# Nanobody design against a putative HIRAN domain protein

The target is a putative HIRAN domain containing protein from a viral metagenome.

Target sequence: MVEERKALYEFHVAGVQHHKLHTCIEEIKVGDILTLTSEPTNRFDPNAVRVEFESINQDSGIMLGYVPAAKGDYSTKVSAAMMTRRLRCEVLELNPEAKTWEQLKVGIFDEDEVPPGN

Starting nanobody, numbered sequentially along the chain: DVQLVESGGGLVNPGGSLRLSCAASGRTFSDLSMGWFRQAPGKEREFVVAINPKGYTTDAVSLEGRFTISRDNAKNTVYLQINSLRPEDTAVYYCASIEGPFSGGYFLEQDIDYWGQGTLVTVSS

All structures and binding outcomes here are computational predictions, and none has been measured.

## 1. Ser103Met

Is the binder change Ser103Met predicted to be enhancing, neutral or detrimental for affinity?

Result: Strongly detrimental, by prediction. In the parent, here the starting design, Ser103 of CDR3 rests against target Pro68 and hydrogen-bonds to the backbone of target Ala69. The candidate cannot be placed reliably, perhaps because methionine adds bulk and lacks the hydroxyl.

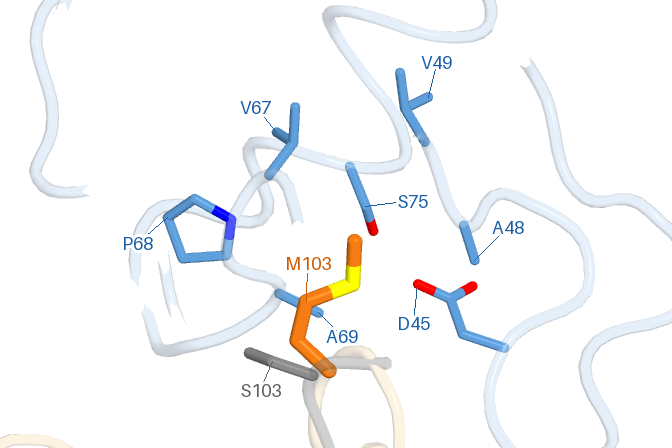
Ser103Met near target Pro68 and Ala69, with the old side chain gray, the new one orange and target residues blue. Throughout, dashed lines are the polar contacts of just the one model drawn; the text goes by what most predictions agree on, which may be fewer bonds.

## 2. Ser103Ala

What would you expect Ser103Ala to do to binding?

Result: Probably weaken it greatly. No dependable binding arrangement emerges. Alanine is small, so bulk cannot explain both losses, and the missing hydrogen bond to target Ala69 is a likelier common cause.

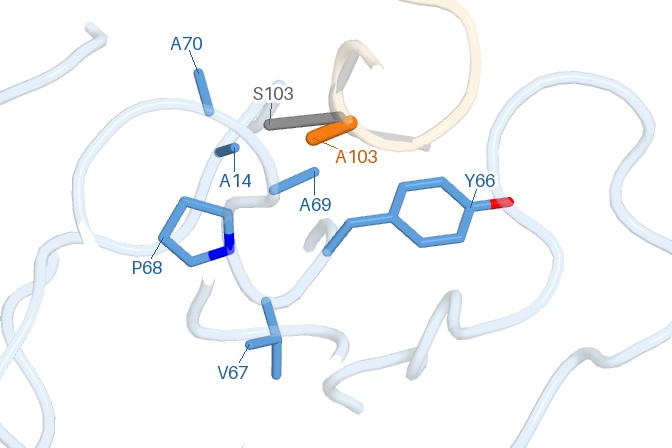
Ser103Ala near target Pro68, Ala69 and Ala70.

## 3. Gly104Ser

Quick check on Gly104Ser: gain, loss or wash?

Result: A large predicted loss. The backbone of Gly104 in CDR3 hydrogen-bonds to target Asn42, whereas the candidate's placement is uncertain. This spot may leave no room for a side chain, or need backbone angles that favor glycine.

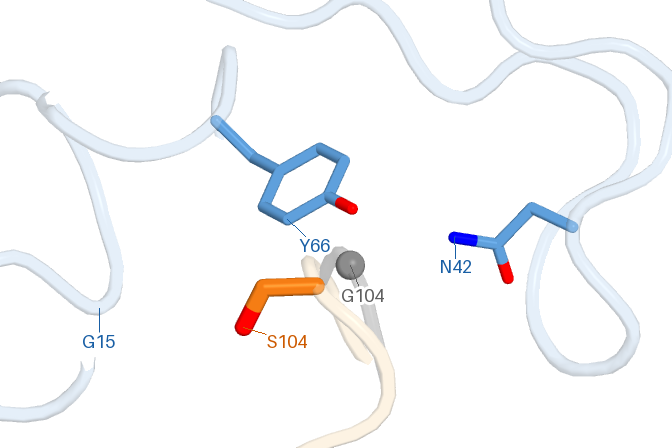
Gly104Ser with target Gly15, Asn42 and Tyr66.

## 4. Asp111Tyr

How would you classify Asp111Tyr: enhancing, neutral or detrimental?

Result: Detrimental to predicted affinity. Asp111 in CDR3 lies against target Ala70, and the tyrosine candidate yields no trustworthy complex. An aromatic ring may be a poor substitute for a short, charged group here.

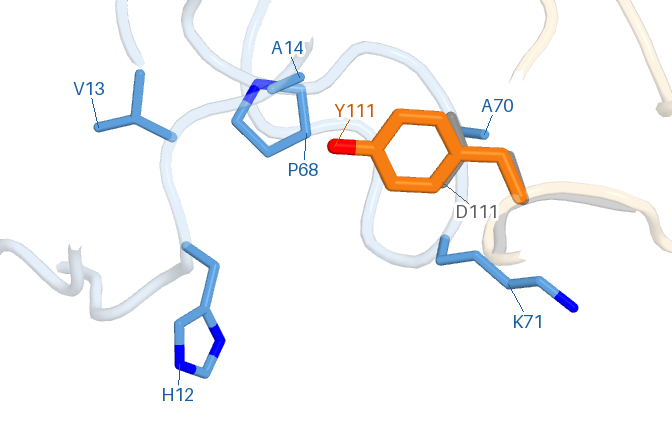
Asp111Tyr, laid onto the parent's pose, near target Ala70 and Lys71.

## 5. Ser103Gly

What, if anything, should Ser103Gly do to binding?

Result: It is expected to weaken it sharply. The contacts with target Pro68 and Ala69 can no longer be modelled reliably. Larger and smaller replacements both fare badly, which points to serine's hydroxyl.

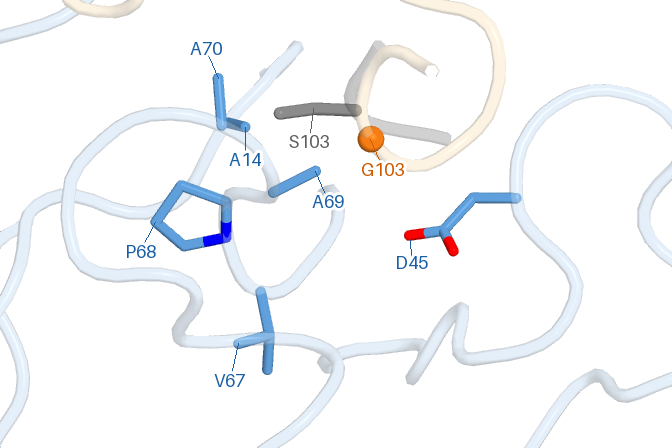
Ser103Gly with target Val67, Pro68 and Ala69.

## 6. Ile112Val

Is Ile112Val a gain, a loss or a wash?

Result: A predicted loss. Ile112 in CDR3 only grazes target Lys71, yet trimming one carbon leaves the binding mode uncertain. So light a contact does not explain the result; isoleucine may support the loop's shape.

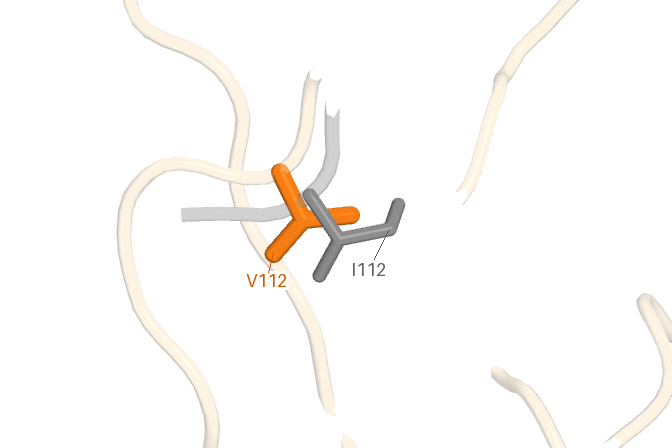
Ile112Val, with no target residue close enough to be drawn.

## 7. Tyr56Trp

Would you call Tyr56Trp enhancing, neutral or detrimental?

Result: Neutral in the prediction, so the parent stays. Tyr56 in CDR2 leans on target Arg43 and Phe44, as does tryptophan. Either aromatic ring seems to cover this patch adequately.

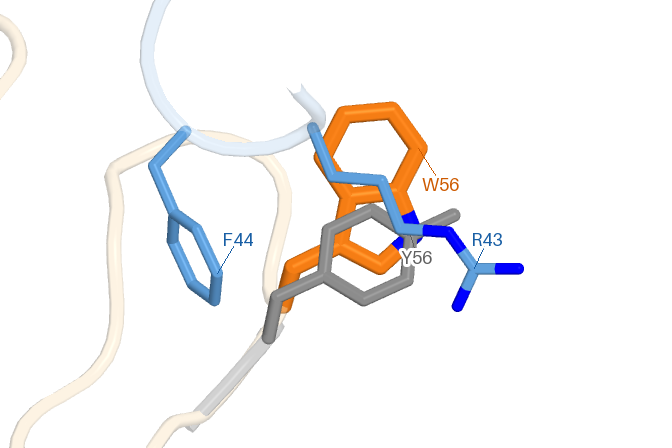
Tyr56Trp beside target Arg43 and Phe44.

## 8. Tyr106Leu

How would you expect binding to respond to Tyr106Leu?

Result: It is predicted to weaken greatly. Tyr106 in CDR3 nestles against target His18, His19 and Tyr66 and hydrogen-bonds to His19. Leucine has neither ring nor hydroxyl, which may be why no convincing complex emerges.

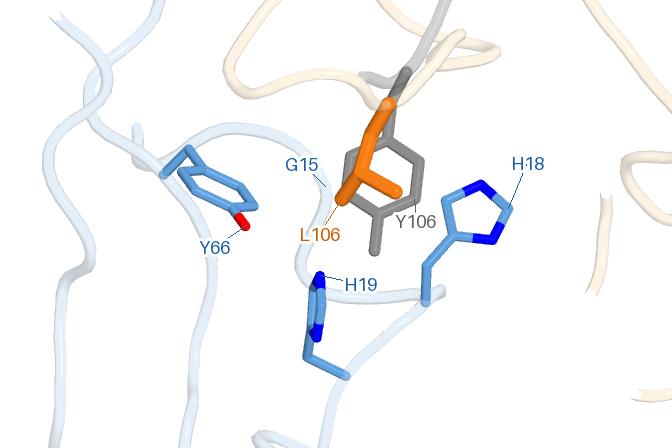
Tyr106Leu among target Gly15, His18, His19 and Tyr66.

## 9. Ile98Gln

Quick check on Ile98Gln: gain, loss or wash?

Result: A predicted gain, and this candidate becomes the parent. Both residues at this CDR3 position merely brush target Ala70, while binder Tyr106 gains contact with target Gly15. The polar side chain may help indirectly, by adjusting how the loop sits.

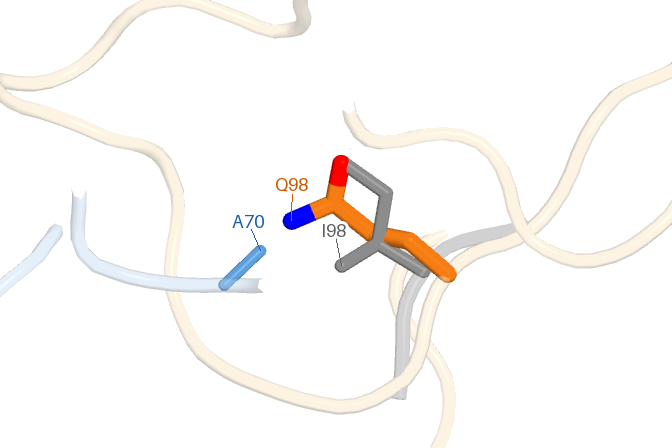
Ile98Gln near target Ala70.

## 10. Gln110Gly

Is Gln110Gly enhancing, neutral or detrimental?

Result: Neutral for computed affinity, and it is not kept. Gln110 in CDR3 rests on target Trp101, whereas glycine only skims Trp101 and Lys71. Binder Glu109 takes up contact with Trp101, possibly compensating. Meanwhile, binder Asn52 and Tyr106 lose their contacts with target Phe44 and Gly15, respectively.

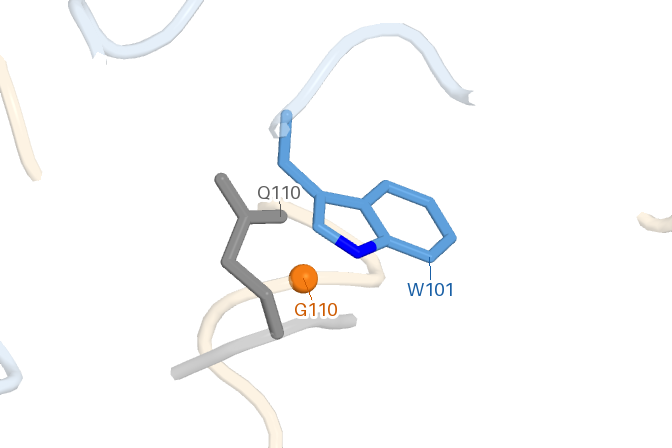
Gln110Gly beside target Trp101.

## 11. Asn52Asp

What would you expect Asn52Asp to do to binding?

Result: Strengthen it, according to the prediction, so it joins Gln98 in the parent. Both residues at this CDR2 position contact target Phe44, and binder Tyr106 loses its contact with target Gly15. The contacts do not explain the gain, though a negative charge may suit nearby target Arg43.

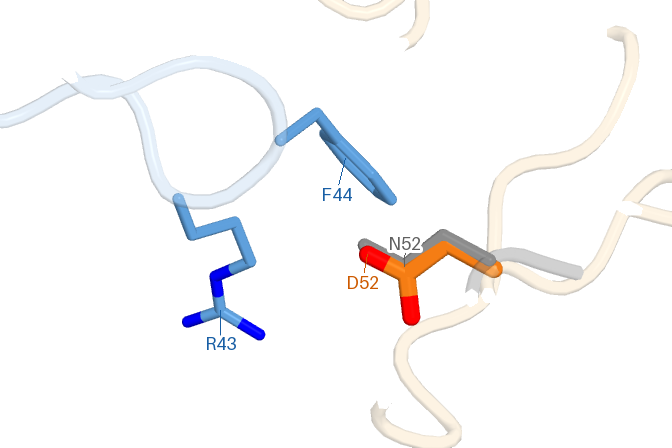
Asn52Asp with target Arg43 and Phe44.

## 12. Lys54Leu

Gain, loss or wash for Lys54Leu?

Result: A predicted loss. In the current parent, Lys54 of CDR2 hydrogen-bonds to the backbone of target Arg43. Leucine makes no lasting contact with the target, probably because its nonpolar side chain cannot supply that bond.

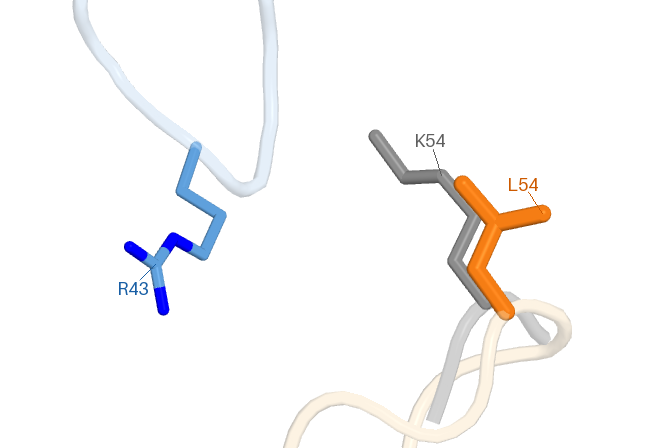
Lys54Leu near target Arg43.

## 13. Gly104Arg

How would you classify Gly104Arg: enhancing, neutral or detrimental?

Result: Strongly detrimental to modelled affinity. The parent's backbone hydrogen bond to target Asn42 gives way to an unresolved binding mode. Since small serine also does badly, the loop likely needs glycine's compactness or flexibility.

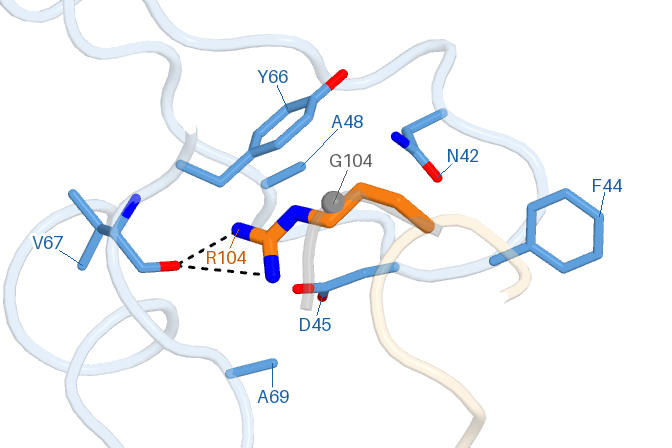
Gly104Arg among target Asn42, Phe44, Asp45 and Tyr66.

## 14. Tyr56Trp

With Asp52 and Gln98 in the binder, what should Tyr56Trp do to binding?

Result: Probably nothing, by computation, and tyrosine stays. Both rings again lie against target Arg43 and Phe44, so the larger one seems to add little in this parent too.

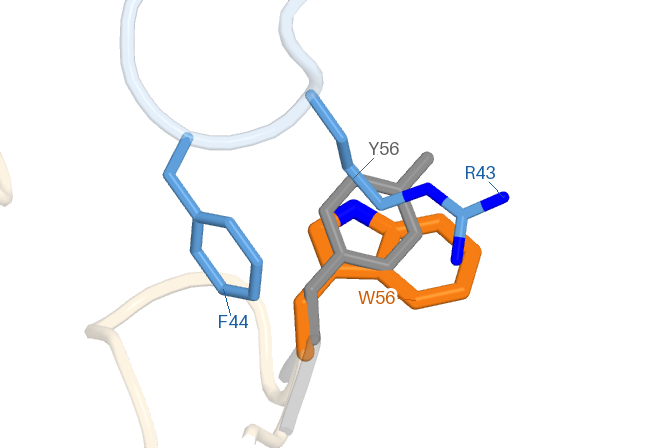
Tyr56Trp with target Arg43 and Phe44.

## 15. Asp111Asn

Is Asp111Asn a gain, a loss or a wash?

Result: A large predicted loss. Aspartate contacts target Ala70, but the similarly sized asparagine leaves the nanobody without a reliable placement. Both asparagine and tyrosine remove a negative charge near target Lys71, suggesting that charge matters. The contacts do not show why asparagine costs more.

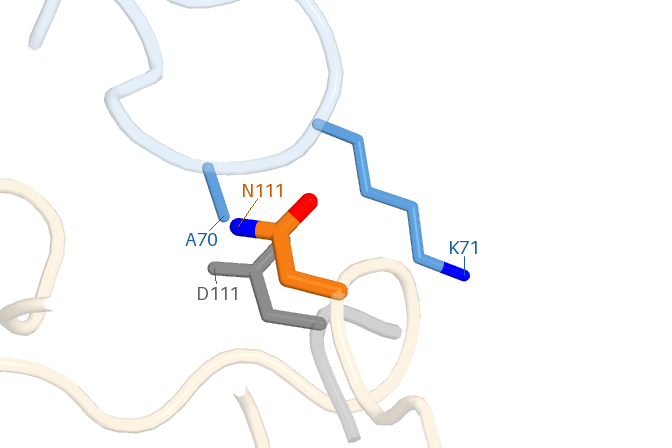
Asp111Asn near target Ala70 and Lys71.

## 16. Phe102Met

Would you call Phe102Met enhancing, neutral or detrimental?

Result: Enhancing for predicted affinity, and the change is kept. Phe102 in CDR3 sits against target Phe44, and methionine preserves that contact. Its flexible, nonpolar chain may fit the target's ring better than a second rigid ring does.

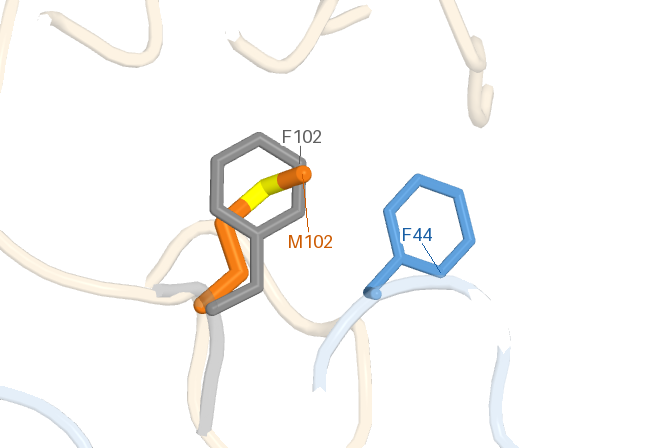
Phe102Met beside target Phe44.

## The best design

The best design carries Ile98Gln, Asn52Asp and Phe102Met, and is predicted to bind far better than the starting nanobody.

Final sequence: DVQLVESGGGLVNPGGSLRLSCAASGRTFSDLSMGWFRQAPGKEREFVVAIDPKGYTTDAVSLEGRFTISRDNAKNTVYLQINSLRPEDTAVYYCASQEGPMSGGYFLEQDIDYWGQGTLVTVSS

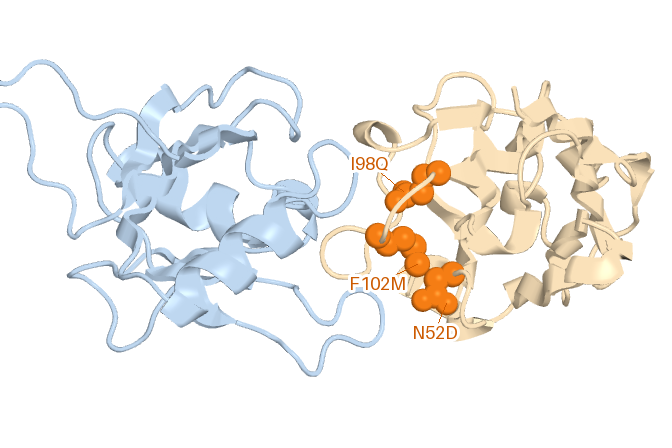
The whole final complex, with the target pale blue, the binder pale orange and the side chains that differ from the start as orange spheres.

## What this target wants from a binder

The predictions favor a CDR3 anchored by four residues. Ser103 offers a small hydroxyl side chain to target Ala69, and Gly104 brings bare backbone to target Asn42. Tyr106 sets a hydrogen-bonding aromatic side chain against target His18, His19 and Tyr66, and Asp111 places a short acid beside target Ala70. The best design also retains a salt bridge from binder Asp113 to target Lys71, although no candidate tests it.

Around target Arg43 and Phe44, the predictions favor a binder with aspartate at 52, a hydrogen-bonding lysine at 54, tyrosine or tryptophan at 56 and flexible methionine at 102. Binder position 98 does better with glutamine than isoleucine despite little direct contact, while 110 tolerates glycine.

The binder changes that the predictions discourage are removing the hydroxyl at 103, adding a side chain at 104, putting leucine at 54 or 106, neutralizing Asp111 and shortening Ile112.